Side-chain edits in a minibinder against a KTSC domain-containing protein

The starting design was a 91-residue helical minibinder that lay with helices 1 and 4 against a KTSC domain-containing protein from Hyphomicrobiales.

Starting design: SMSVKDLLRLLDSVIEKLYKAIYVDRDPKLIAEAKREAEEAVKIAESYIRYFEANPDKASDDDVFDSADGIDARDEIDYLIEMAFEAIKEA

Target, possibly a single domain of the full protein: MPSTSISKTDYDPESRVLSVWFVASGKRYEFEGVPPETFAAFRAAFAKGRFFNDHIRNHFRYRRISGDDER

Backbone model:
């Protein structure tokens, strides 16, 4: 993986929820409505950070799952 | 003083500029400049967060971190800092 900021992803094709963990912060974000083909393309991308920026960031609703005291 | 909306726009702008420099321009001088700008924006964002962590009353009183899209702006700033680091690492 060309990026060390995204340490882990988990995708549920039935709910279409993509979970993303960032290494430095330990924060987890869930992205809603991510098509299975988009996740497959992300996994196949050589420049995963660029793919995420171009196709996932600003394209799906998301929320932070852990460490959020502002609820 | 800079608003949260201005900060979010700054972070978004430096991320997009840096990826463009890396993958479209492919010019070392433009990459170095965009990287420097992204690093500076991260420092500004981290100072912004640190200030309000030390002064929580000021954050609450002004709804400084409220977001129109239903996401706490603090979470959005943190997210964009991560994305900026991602782009910086690729440079």
């Amino acid at each position: 993986m060309p990026s060390t900021s995204i340490s882990k992803t988990d995708y549920d094709p039935e709910s279409r929820v993509l979970s993303v963990w960032f290494v430095a912060s330990g924060k987890r974000y869930e992205f809603e409505g991510v098509p299975p083909e988009t996740f497959a393309a992300f996994r196949a991308a050589f420049a995963k950070g660029r793919f995420f920026n171009d196709h996932i960031r600003n394209h799906f609703r998301y929320r932070r799952i852990s460490g959020d005291d502002e609820r | 003083s800079m608003s949260v909306k201005d900060l979010l726009r700054l972070l978004d702008s430096v991320i997009e500029k840096l990826y463009k420099a890396i993958y479209v321009d492919r010019d070392p001088k433009l990459i170095a400049e965009a990287k420097r700008e992204a690093e500076e924006a991260v420092k500004i964002a981290e100072s912004y967060i640190r200030y309000f962590e030390a002064n929580p009353d000021k954050a609450s009183d002004d709804d400084v971190f409220d977001s129109a899209d239903g996401i706490d702006a603090r979470d959005e700033i943190d997210y964009l800092i991560e994305m900026a680091f991602e782009a910086i690492k690729e440079a």

Binder helix 1 ran alongside a target helix and its flanking loops, from A47 to R57. Binder helix 4 crossed an aromatic patch formed by the target's F22, Y29, F31, F52 and Y62, with the basic K27 and R64 nearby. Every gain, loss or lack of effect described here is a computed estimate rather than a measurement, as are the structures. Each mutant was compared with its parent, the best design up to that point.

The first mutant, D75->Y in binder helix 4, was predicted to be deleterious. The aspartate had rested against target R64 and formed a salt bridge with it. Tyrosine cannot supply that charge, which may explain the loss, although the mutant could not be placed reliably on the target.

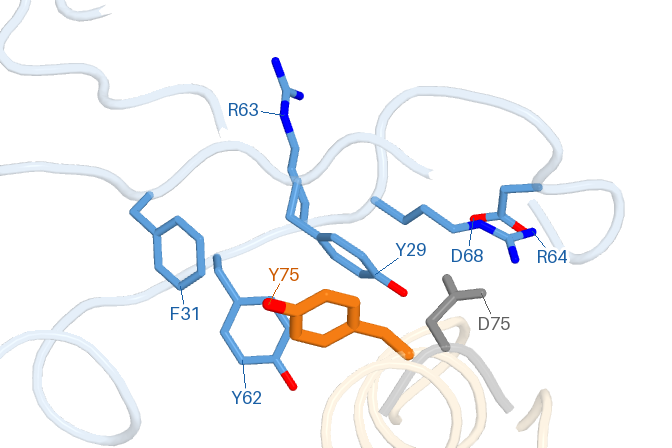
D75->Y laid onto the parent's pose, with the old side chain gray, the new one orange and target residues, including Y62, R63 and R64, blue. The close-ups each come from a single predicted structure, whose polar contacts are dashed; a bond that most other predictions lack is treated as absent in the text.

R74->N, one position earlier in the binder, was predicted to be deleterious. The arginine had made no consistent contact with the target, and the mutant's binding position was uncertain, so the contacts did not explain this result.

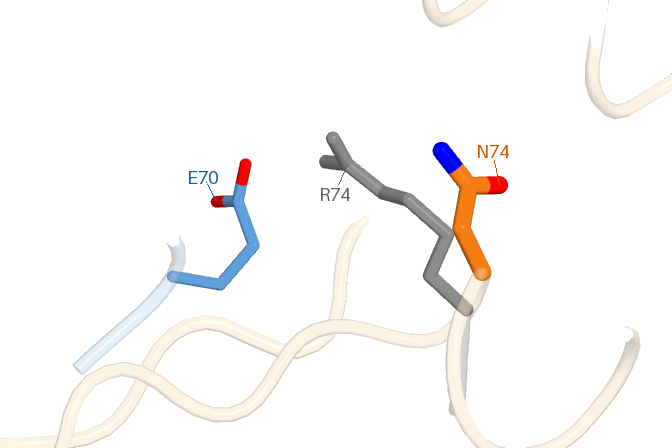
R74->N laid onto the parent's pose, with target E70.

For Y79->E in binder helix 4, the predicted effect was deleterious. The tyrosine had nestled among target F22, Y29, F31, F52, R57 and Y62. No dependable complex emerged with glutamate, probably because a small charged group is costly to bury and a poor substitute for a ring in such aromatic surroundings.

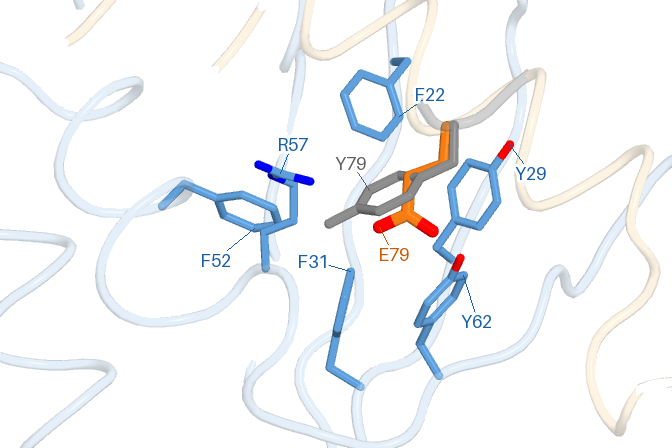
Y79->E overlaid on the parent's pose, with target F22, Y29, F31, F52, R57 and Y62.

Reversing a binder charge with D75->K was predicted to be deleterious. Lysine would put a positive charge where aspartate had paired with target R64, though the mutant's placement was unresolved. Together with the tyrosine result, this suggested that the acid itself mattered.

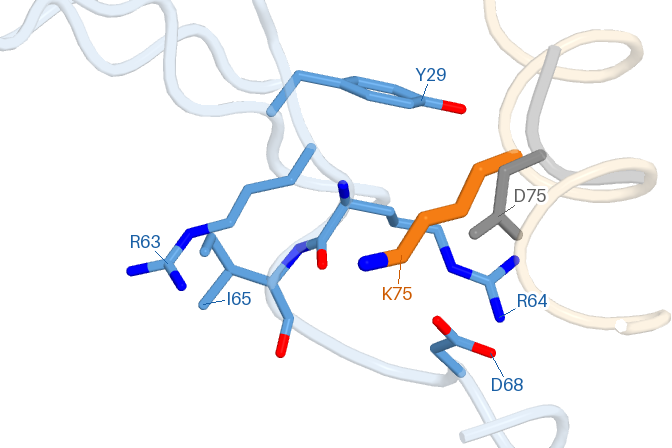
D75->K overlaid on the parent's pose, with target residues including R63, R64 and I65.

The binder edit Y79->F was predicted to be strongly beneficial. Phenylalanine kept the tyrosine's contacts with the aromatic patch and target R57, and its backbone gained a hydrogen bond to target Y29. Elsewhere, binder K89 gained one to target S3. The pocket seemed to prefer a ring without a hydroxyl, perhaps because burying that group costs its interactions with water. This mutant became the parent.

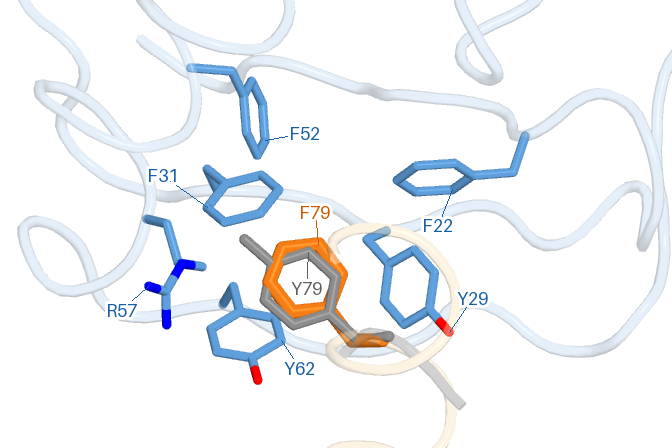
Y79->F with target F22, Y29, F31, F52, R57 and Y62.

Farther along binder helix 4, E86->M had a strongly beneficial predicted effect. In the parent, glutamate had hydrogen-bonded to target T4 and S5 and leaned on T4 and G49. Methionine gave up those bonds and settled against target S5, I6, G49 and F52. A flexible nonpolar chain probably suited this partly hydrophobic site better than a charge did. The edit was carried forward with Y79->F.

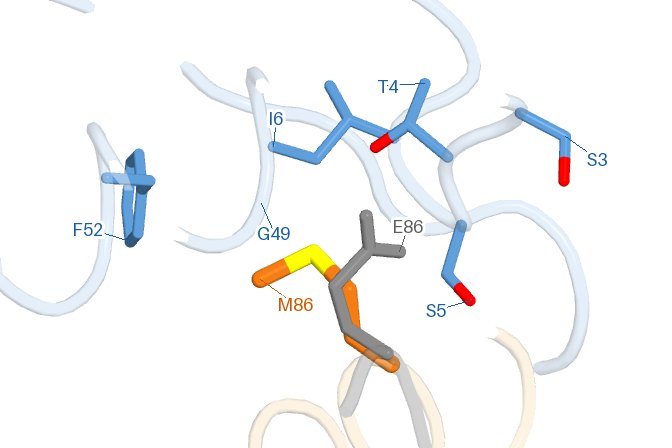
E86->M with target S3, T4, S5, I6, G49 and F52.

In binder helix 1, Y19->Q was predicted to be strongly deleterious. Tyrosine had covered target G49, R50 and N53 and hydrogen-bonded to the G49 backbone. Glutamine reached only N53, and its hydrogen bond there apparently could not replace the ring's broad contact and reach. Binder E16 also lost its close approach to the like-charged target D54, but any relief was insufficient.

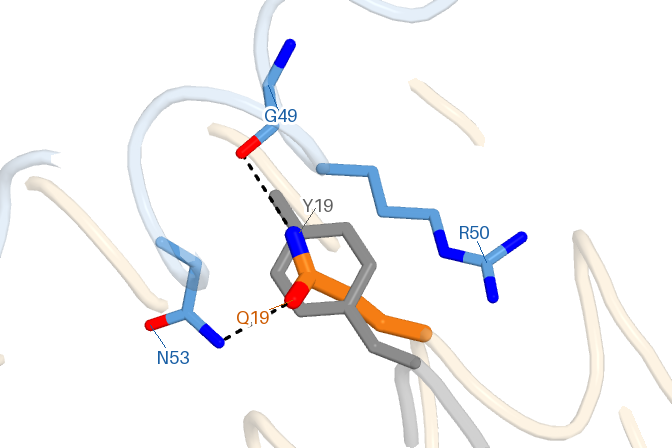
Y19->Q with target G49, R50 and N53.

At the same binder position, the prediction for Y19->A was strongly deleterious. The mutant had no well-defined placement. A methyl group can neither span target G49, R50 and N53 nor bond to the backbone, though neither substitution here separated the value of the ring from that of its hydroxyl.

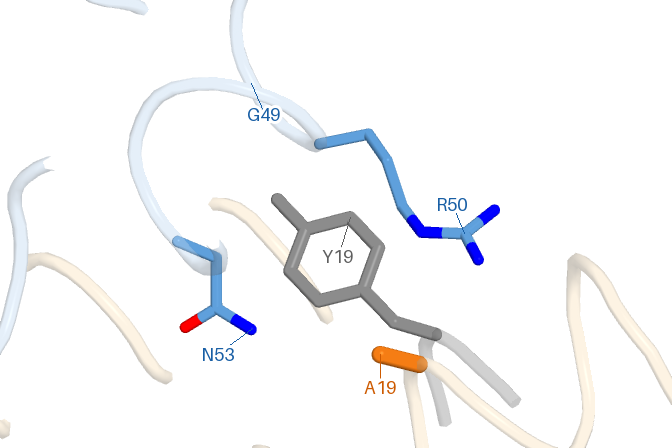
Y19->A with target G49, R50 and N53.

The mutant carrying M83->K in binder helix 4 was predicted to be strongly deleterious. Methionine had lain against target F52, N53 and R57, whereas the lysine complex could not be modelled with confidence. A positive charge between a phenylalanine and an arginine would probably be both poorly solvated and repelled.

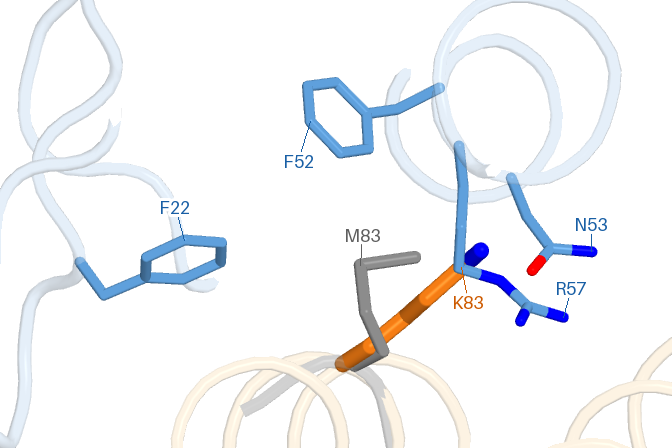
M83->K superimposed on the parent's pose, with target F22, F52, N53 and R57.

Exchanging an acid for an amide in binder helix 4, D78->Q, was predicted to be deleterious. Aspartate had formed a salt bridge with target K27, while glutamine only grazed target Y29. The missing charge pair was the likely cost.

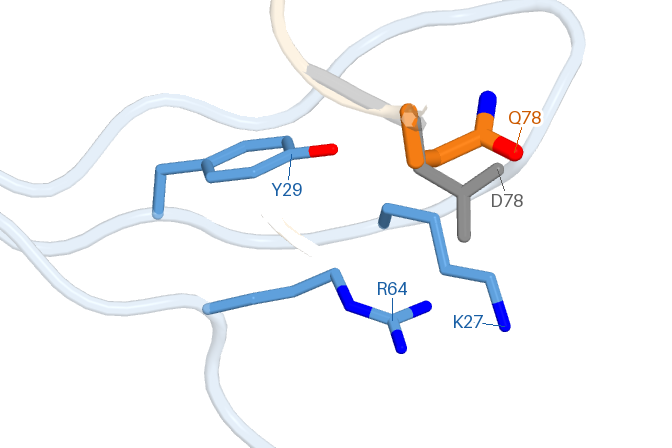
D78->Q with target K27, Y29 and R64.

Near the binder's C-terminus, K89->L was predicted to be neutral. In this parent, lysine only brushed target S3, T4 and S5, and leucine made similarly faint contact with T4 and S5. Neither seemed engaged enough to matter, and the lysine was kept.

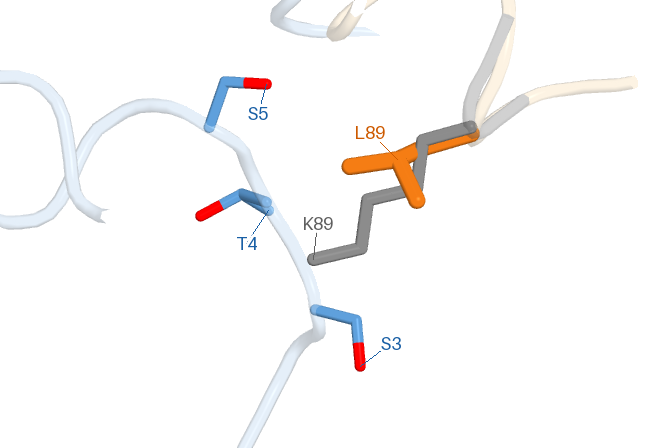
K89->L with target S3, T4 and S5.

A strongly deleterious effect was predicted for D12->F in binder helix 1. The aspartate's salt bridge to target R57 gave way to a ring resting against that arginine, and binder M86 lost contact with target F52. Nonpolar contact seemed a poor replacement for charge pairing on this side of R57.

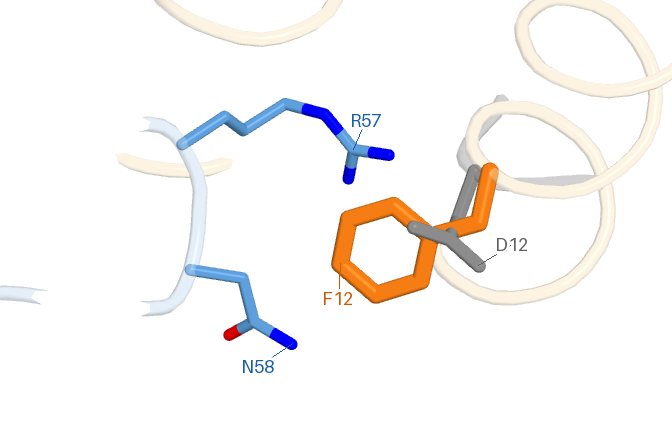
D12->F with target R57 and N58.

One turn along that binder helix, E16->L was predicted to be deleterious. Glutamate had hydrogen-bonded to target N53 and formed a salt bridge with R57, while sitting close to the target's negative D54. Leucine removed the like-charge pairing but only skimmed N53, suggesting that N53 and R57 needed a polar partner here.

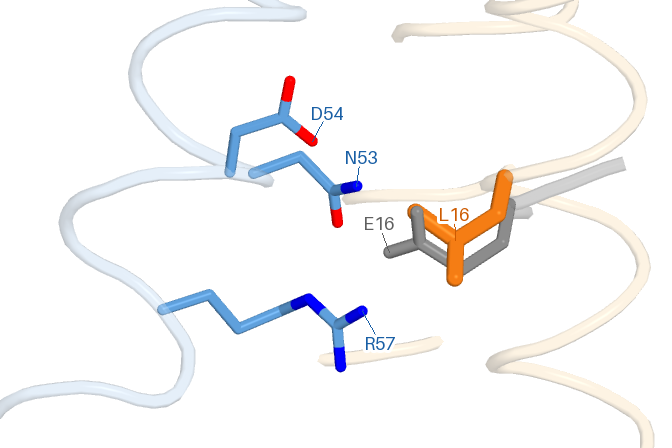
E16->L with target N53, D54 and R57.

Shortening a binder side chain with M86->S was predicted to be deleterious. Serine hydrogen-bonded to target S5 but gave up methionine's snug fit against S5, I6, G49 and F52. Since glutamate had also bonded to S5 and ranked below methionine, nonpolar bulk appeared more useful here than hydrogen bonding.

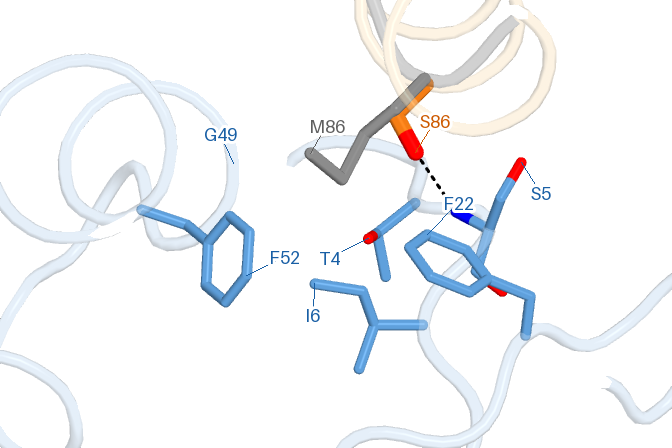
M86->S with target residues including S5, I6, G49 and F52.

The binder edit M83->W was predicted to be strongly deleterious. Tryptophan retained contact with target F52, N53 and R57, reached I6 and F22, and added a hydrogen bond to N53. However, binder Y19 lost its bond to the target G49 backbone, and binder F79 and M86 both lost touch with F52. The large ring probably gained its contacts by displacing its neighbours.

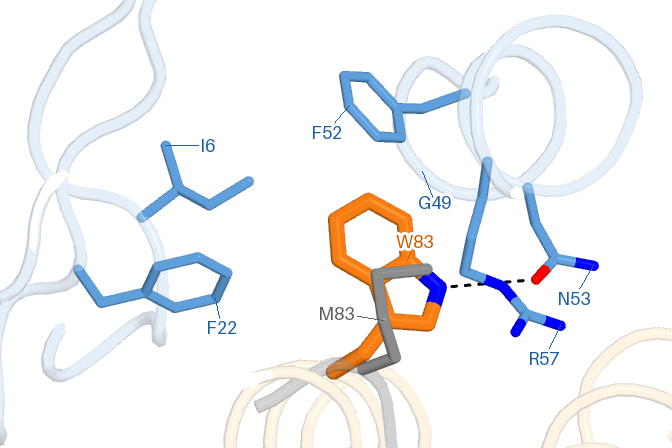
M83->W with target I6, F22, G49, F52, N53 and R57.

With E16->N in binder helix 1, the predicted effect was beneficial. Asparagine kept a hydrogen bond to target N53, replaced the R57 salt bridge with a hydrogen bond, and put no negative charge near target D54. Unlike leucine, it plausibly eased repulsion while still satisfying the polar partners. Binder M86 lost contact with target F52 here too, so that contact appeared dispensable. The edit was kept.

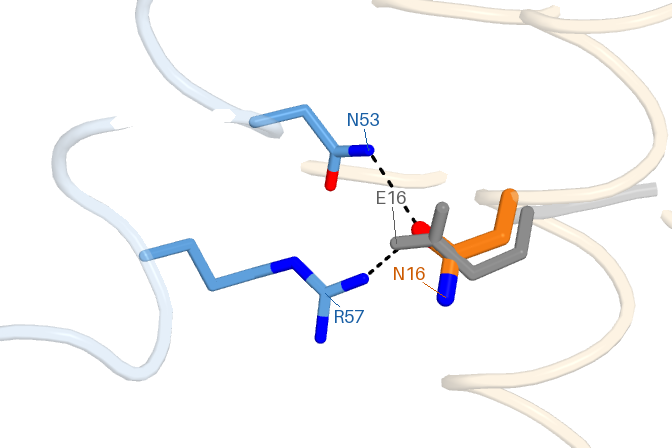
E16->N with target N53 and R57.

The best design overall combined E16->N, Y79->F and E86->M, and was predicted to be far better than the start, with a confidently modelled interface.

Final design: SMSVKDLLRLLDSVINKLYKAIYVDRDPKLIAEAKREAEEAVKIAESYIRYFEANPDKASDDDVFDSADGIDARDEIDFLIEMAFMAIKEA

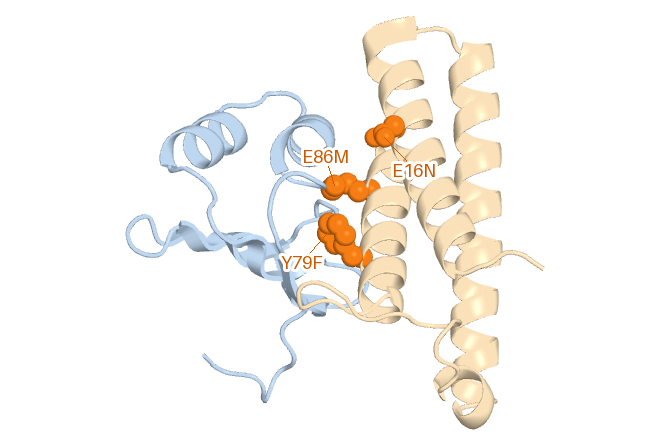
The final complex, with the target pale blue, the binder pale orange and the side chains changed by E16->N, Y79->F and E86->M as orange spheres.

Against this target, the predictions favored a nonpolar core on binder helix 4: phenylalanine at 79 in the aromatic patch, methionine at 83 against target F52, N53 and R57, and methionine at 86 beside target I6 and G49. On binder helix 1 they favored tyrosine at 19, lying along the target helix and bonding to its backbone, and a neutral hydrogen-bonding side chain, asparagine, at 16. Around the core they favored aspartates at binder positions 12, 75 and 78, facing target R57, R64 and K27 respectively. Binder R74 was worth retaining for reasons the contacts left unclear, while position 89 accepted lysine or leucine.

The predictions disfavored charged side chains in the core, bulk as great as tryptophan at 83, smaller side chains at 19 or 86, leucine at 16, and removal of the acids that paired with the target's basic residues.